Scientist: The target is competence protein ComFB from Bacillus subtilis: MLVNSKEIVMKELLDRYMDQLHMACTCQVCQNDVLALSLNKVSPSYVTDFKKIAYTKAELVDKQKNTAMLVILAESAAVVSESPSDLCQTKQEEAFIN

The starting antibody Fv, numbered sequentially along its heavy (HC) and light (LC) chains, is: VH: QVQLQESGPGLVKPSETLSLTCTVSGFSIKNQDWHWVRQAPGKGLEWLGVIRSDGKAYYNTPFTSRLTISVDTSKNQFSLKLSSVTAADTAVYYCARLGSGFSLHWGQGTLVTVSS VL: EIVLTQSPDFQSVTPKEKVTITCRASQSVVSYLHWYQQKPDQSPKLLIKHASTLASGIPSRFSGSGSGTDFTLTINSLEAEDAATYYCQQSLLYPITFGQGTKLEIK

Predicted starting complex, target first:
């Protein structure tokens, strides 16, 4: 297998802190947009061994590194919240009703 | 233009529940985040919490056991209930909308005094 | 929680002088930092949003600068009407937090 362990870590961070973020919509499209923006701002950490994911998860214990990733995630959430994708579930539901 | 107007009793007895309503004019309450902030006389600003567009609330830590924020879309209003009040809860209470750029758009404020 | 620390807490200032107020965040807020002016018995009034954008109707003597953790509000030529308490506020993360306030008085 080949996986970017930062995807797992960033998703875990989003799930943990979603209630503190500016998420006007929490649909899966908006969550994925937030993750994409955030992952494009961090260095990838590709691994081929499931045990090596633990090294990347150790960054969540380091307060300074956890905070740095949380700041990136929060900025991404703010950007998505101000300009949601046309595929956003809330936008799609509003357009259908009208 | 968008206007926010707080309303409710100005005097509340200790141990009772403080209840305030914010009436939103010129703007739909749906799909927005709505906030409560307070300021004790002569003191700084204290953020109480938000009710998000998805109906979930987030409360500041000191208030998690006493505070409820809710929305009534049919009346274009949102409200605050703070239980078990003491004199320390005497303050001007502001409702607010999160504007573009995530600054706050404030209501006029209403003084609530907690006294016997 | 992001703690905002303002400096100074209080300043007595002569009209037409330059005033600088600082706000330091305990962690980066990027540019999601706003400044408010509050006069007695009034709601806070937005002066600067997003670190440096002057709010509508605010005189050009007010300006804001900074990013990350260190922010500054500047009043370039103080007017008597600028006597007030000034607050910074971050909006990057909930809970929303405010600085403790800076009171400006006119000599």

Colleague: All structures and outcomes here come from computation, not laboratory measurement.

Scientist: What does HC Y58H do?

Colleague: HC Y58, in CDR-H2, rests against target D19 and Q20. The replacement is expected to reduce affinity. Histidine keeps those contacts and hydrogen-bonds to the D19 backbone, but LC L92 leaves target V71 and LC Y94 loses a hydrogen bond to target Q20. Those losses may outweigh the gain.

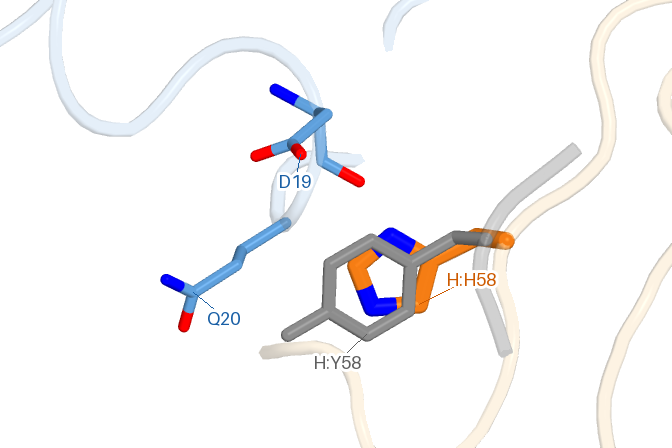
HC Y58H is shown with the old side chain in gray, the new in orange, and target D19 and Q20 in blue. Each close-up shows one of several predicted models, with close polar atoms joined by dashes; the text follows the consensus of the predictions, so the two can differ.

Scientist: And LC V30Y?

Colleague: This CDR-L1 valine lies against target E75. Predicted affinity falls sharply. The candidate has no reliable pose, perhaps because a bulky ring cannot fit so close to the helix.

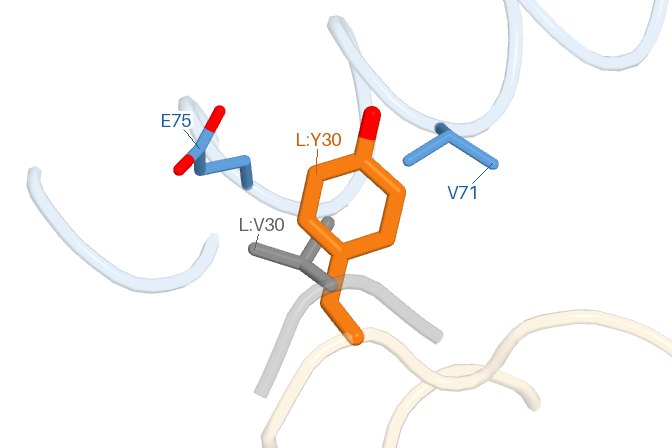
LC V30Y appears with target V71 and E75.

Scientist: What about HC R52T?

Colleague: The CDR-H2 arginine only grazes target M18, D19 and M23. Threonine is expected to reduce affinity greatly. The antibody's placement becomes uncertain, which such faint original contacts do not explain.

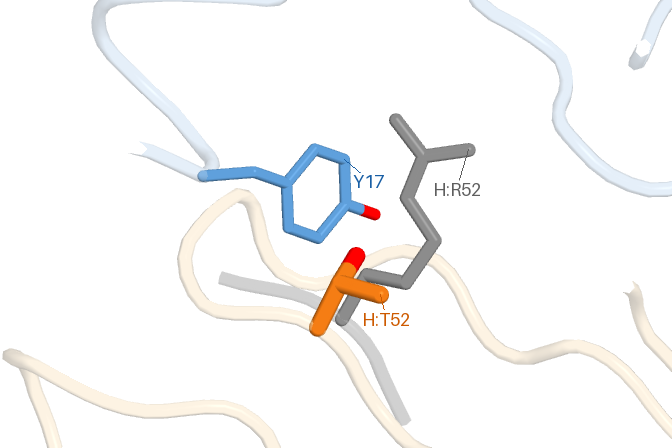
HC R52T appears with target Y17, the old binder overlaid on the new pose.

Scientist: How does HC G101H fare?

Colleague: This CDR-H3 glycine hydrogen-bonds through its backbone to target E82. Histidine is expected to enhance affinity, and it joins the baseline. The same bond persists with nothing added, so the contacts leave the gain unexplained.

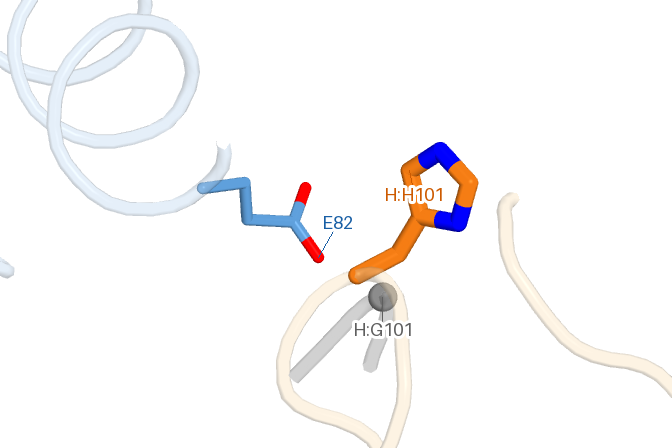
HC G101H is drawn with target E82.

Scientist: What happens with HC S53R?

Colleague: In the baseline, this CDR-H2 serine just brushes target A24. The prediction is enhanced affinity, so the replacement is carried forward. Arginine settles against A24, its longer side chain plausibly offering more surface to the alanine.

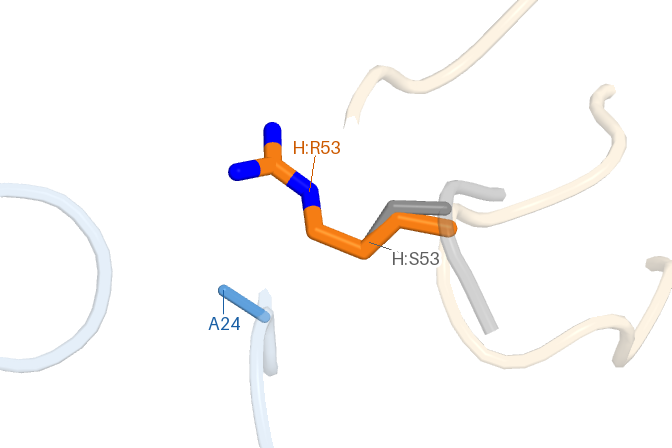
HC S53R is shown with target A24.

Scientist: And HC H101G, restoring the glycine?

Colleague: The histidine's backbone bonds to target E82. Expected affinity is essentially unchanged, and the baseline keeps histidine. Glycine makes the same bond, while HC S100 gains contact with target F96. With HC R53 present, the histidine side chain seems dispensable.

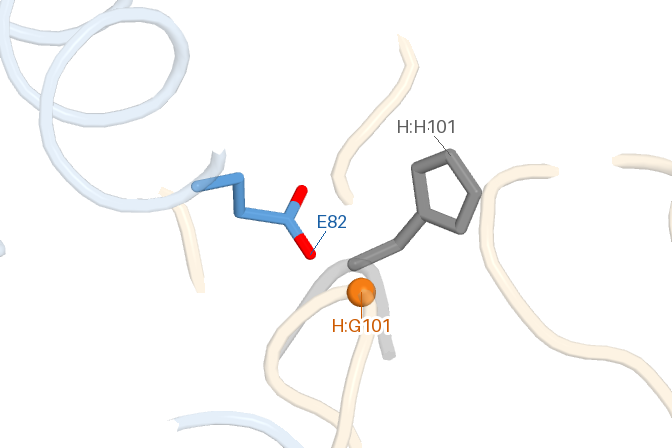
HC H101G appears with target E82.

Scientist: What does HC R53F do?

Colleague: The arginine leans on target A24. Phenylalanine is expected to reduce affinity. It touches target A24 and C25, HC N31 hydrogen-bonds to target E94, and HC R52 and K56 gain contacts with target D19. However, LC L92 loses target V71, so accommodating the rigid ring may cost packing elsewhere.

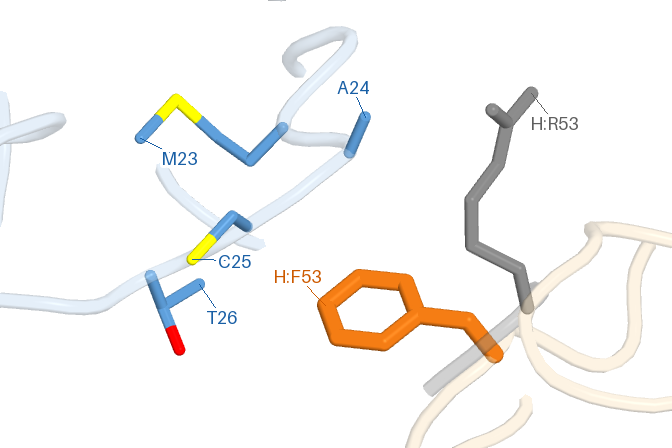
HC R53F is drawn with target M23, A24, C25 and T26.

Scientist: How about HC Y58F/G99E with LC S91A?

Colleague: HC Y58 meets target D19 and Q20, HC G99 in CDR-H3 has no stable contact, and LC S91 in CDR-L3 bonds through its backbone to target H22. Predicted affinity holds level, and the baseline stands. Phenylalanine and alanine preserve those contacts, while glutamate finds no partner. HC N31 gains a bond to target E94, possibly offsetting LC contacts lost at target Q20, L70 and V71.

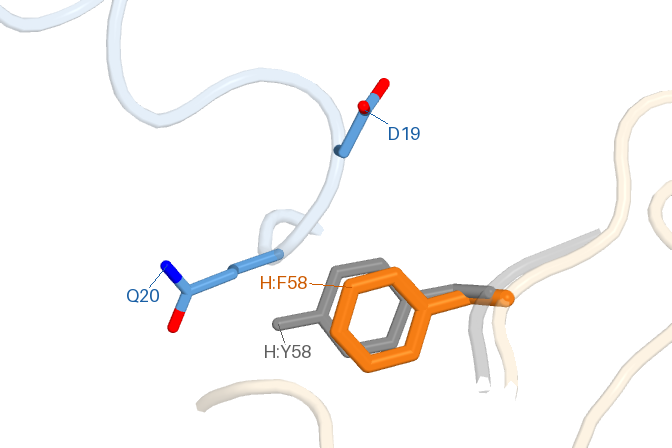
HC Y58F appears with target D19 and Q20.

Scientist: And LC S28A?

Colleague: This CDR-L1 serine skims target V71. Reduced affinity is expected. Alanine sits more fully against V71, and HC K56 gains a salt bridge to target D19, so the contacts do not account for the decline.

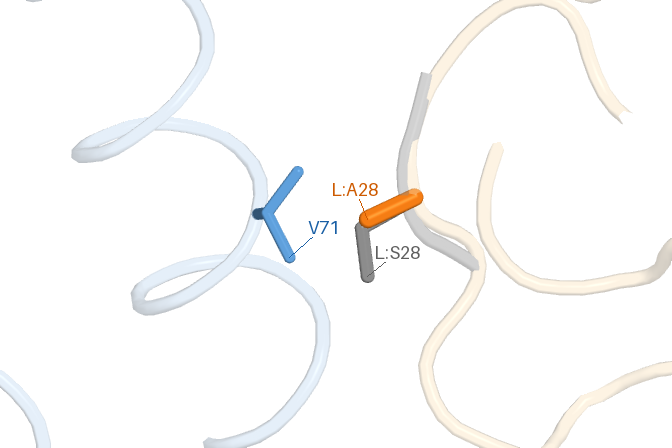
LC S28A is shown with target V71.

Scientist: What follows from LC Y32R?

Colleague: The CDR-L1 tyrosine covers target A78. Little change in affinity is predicted, so tyrosine stays. Arginine forms salt bridges with target E75 and E82, while HC contacts with target D19 and E82 rearrange. Charge pairing may simply compensate for the lost ring packing.

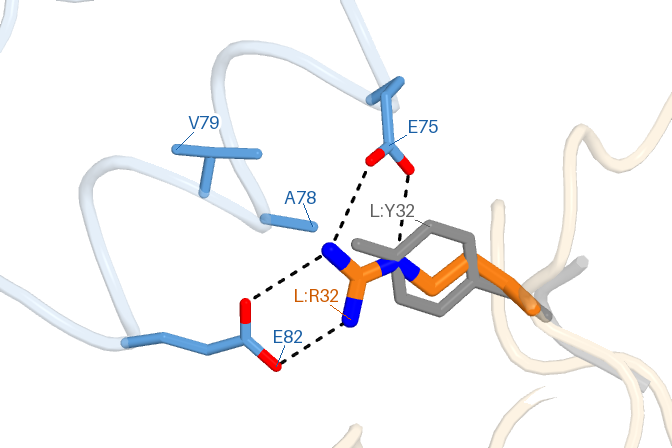
LC Y32R appears with target E75, A78, V79 and E82.

Scientist: And LC L92R?

Colleague: This CDR-L3 leucine nestles against target V71 and A74. The replacement is expected to reduce affinity severely. No dependable pose emerges, probably because this nonpolar patch cannot satisfy a buried charge.

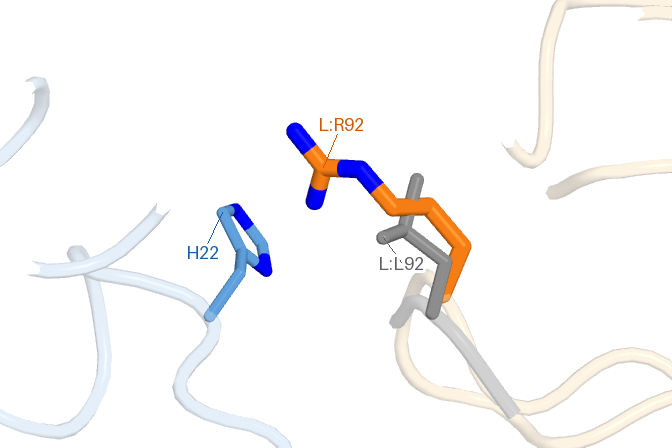
LC L92R appears with target H22, the old binder overlaid on the new pose.

Scientist: How does HC D54N/L98M/G99E fare?

Colleague: HC L98, in CDR-H3, hardly reaches target H22, while HC D54, in CDR-H2, and HC G99 make no lasting contact. This candidate is expected to enhance affinity slightly and becomes the baseline. The flexible methionine fits against H22, and the other new residues remain unengaged. That packing may help, but no candidate isolates it.

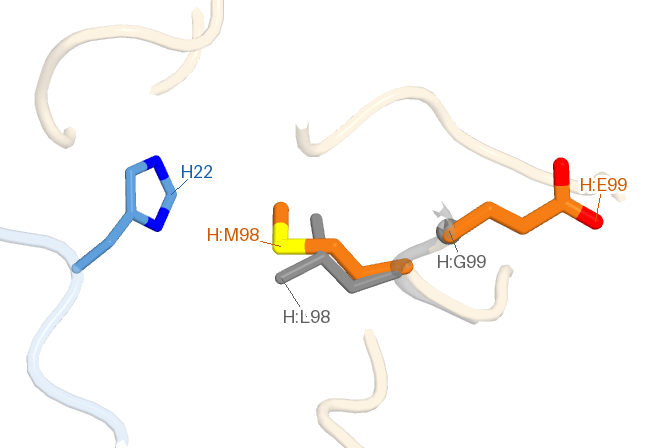
HC L98M/G99E is drawn with target H22.

Scientist: What about HC S100K/F102A with LC Y94L?

Colleague: In CDR-H3, HC S100 grazes target E82 and HC F102 spans target H22, A78 and E82. LC Y94, in CDR-L3, lies against target Q20 and H22, its backbone bonding to Q20. A large reduction in affinity is predicted. Lysine and leucine keep their predecessors' contacts, but alanine loses the ring's. HC R53 and N54 gain contacts as HC R52, M98 and H101 lose some. The missing phenylalanine is a plausible cause, though its effect is not separable.

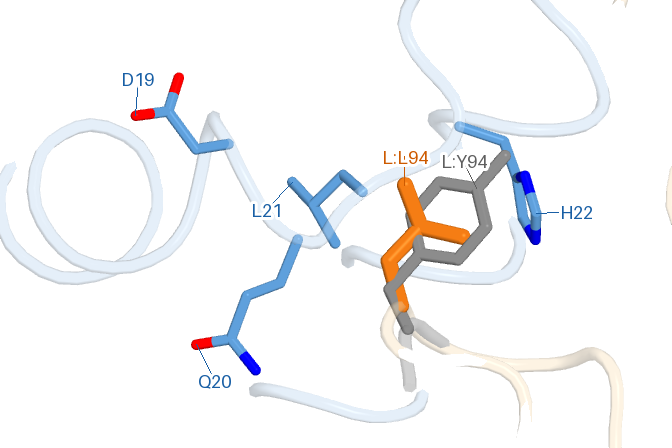
LC Y94L appears with target D19, Q20, L21 and H22.

Scientist: And HC N31Q/R52S/F102A?

Colleague: HC N31, in CDR-H1, brushes target E94. HC R52 now rests on target D19 and hydrogen-bonds to the D19 and L21 backbones, while HC F102 covers target H22, A78 and E82. This combination is expected to reduce affinity. None of the new residues holds a contact, and the pose shifts, taking HC H101 from target E82 to L21, H22 and A78. The shortened side chains may no longer anchor the loops.

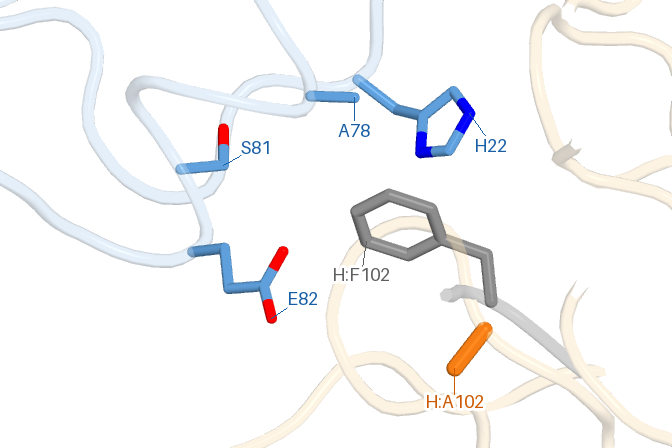
HC F102A is shown with target H22, A78, S81 and E82.

Scientist: What does HC R53L do?

Colleague: The arginine still lies against target A24. Predicted affinity is about the same, and arginine remains. Leucine makes only glancing contact with A24, suggesting that neither positive charge nor close packing is essential here.

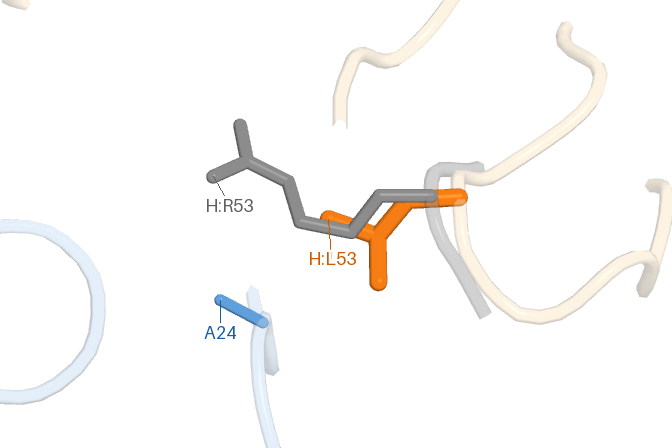
HC R53L is drawn with target A24.

Scientist: How about HC R52Y/F102L with LC Y94F?

Colleague: HC R52 bonds to the target backbone at D19 and L21, HC F102 meets target H22, A78 and E82, and LC Y94 engages target Q20 and H22. Expected affinity drops steeply. The new tyrosine keeps only the D19 bond and leucine disengages, though LC F94 still holds Q20 and H22. HC H101 turns toward target L21 and H22, while HC M98 and LC S91 lose H22. Disruption there may be responsible, but no single replacement can be blamed.

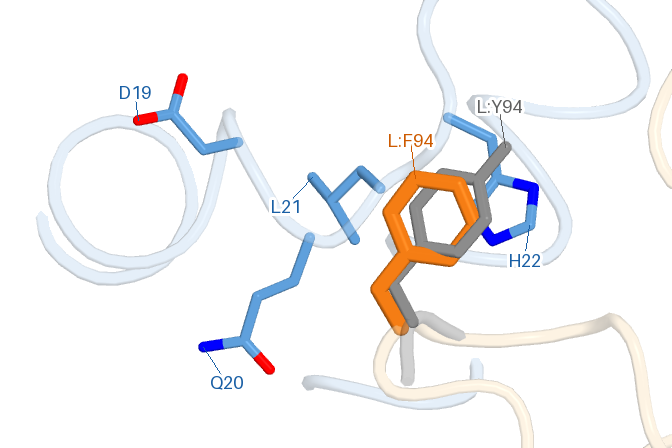
LC Y94F appears with target D19, Q20, L21 and H22.

Scientist: And HC R52F?

Colleague: The arginine lies on target D19 and bonds to the D19 and L21 backbones. Phenylalanine is expected to reduce affinity slightly. It makes no persistent contact, and LC Y94 trades a bond to target Q20 for packing against L21. Since threonine fares much worse in the starting design, bulk may partly substitute for arginine's bonds.

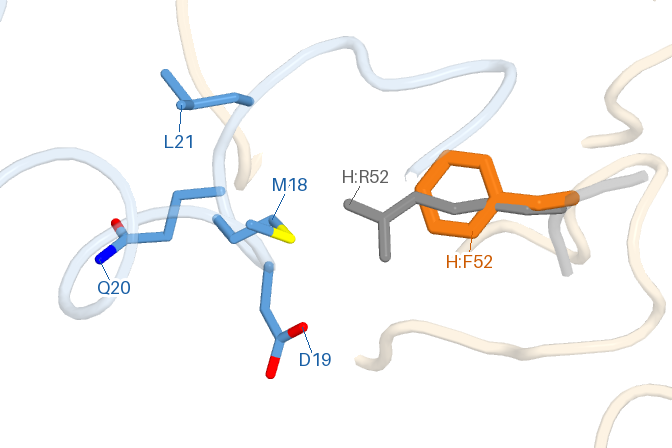
HC R52F is shown with target M18, D19, Q20 and L21.

Scientist: Which design is best overall?

Colleague: The baseline carrying HC S53R/D54N/L98M/G99E/G101H, which has a confidently modelled interface and is expected to enhance affinity greatly over the start: VH: QVQLQESGPGLVKPSETLSLTCTVSGFSIKNQDWHWVRQAPGKGLEWLGVIRRNGKAYYNTPFTSRLTISVDTSKNQFSLKLSSVTAADTAVYYCARMESHFSLHWGQGTLVTVSS VL: EIVLTQSPDFQSVTPKEKVTITCRASQSVVSYLHWYQQKPDQSPKLLIKHASTLASGIPSRFSGSGSGTDFTLTINSLEAEDAATYYCQQSLLYPITFGQGTKLEIK

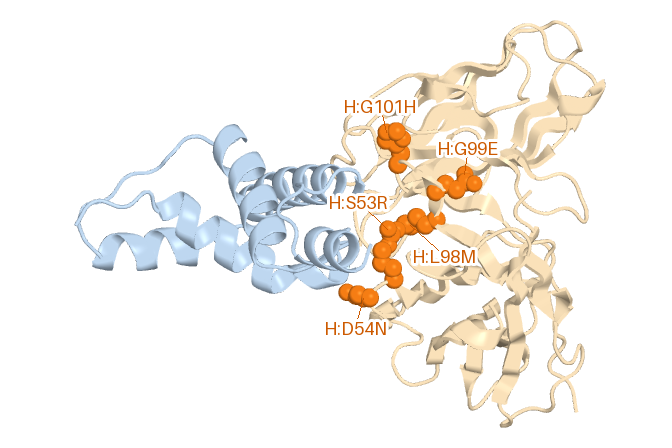
The final complex shows the target in pale blue, the binder in pale orange, and side chains differing from the start as orange spheres.

Scientist: What does this target want from a binder?

Colleague: The predictions favor hydrogen bonding and packing along target D19 to H22. That means arginine at HC 52 for backbone bonds, lysine at HC 56 for a salt bridge, tyrosine or perhaps phenylalanine at HC 58, and backbone bonds from LC S91 and Y94. Phenylalanine at HC 102 links target H22 to the helix at A78 and E82, with methionine at HC 98 possibly helping. HC 101 bonds through its backbone, and HC 53 suits arginine or leucine over phenylalanine.

Along the target helix from L70 to A78, they favor compact nonpolar side chains such as LC V30, L92 and L93, with serine retained at LC 28 and either tyrosine or arginine at LC 32. They disfavor arginine at LC 92, a large ring at LC 30, histidine at HC 58, threonine at HC 52, and combinations that remove the HC F102 ring.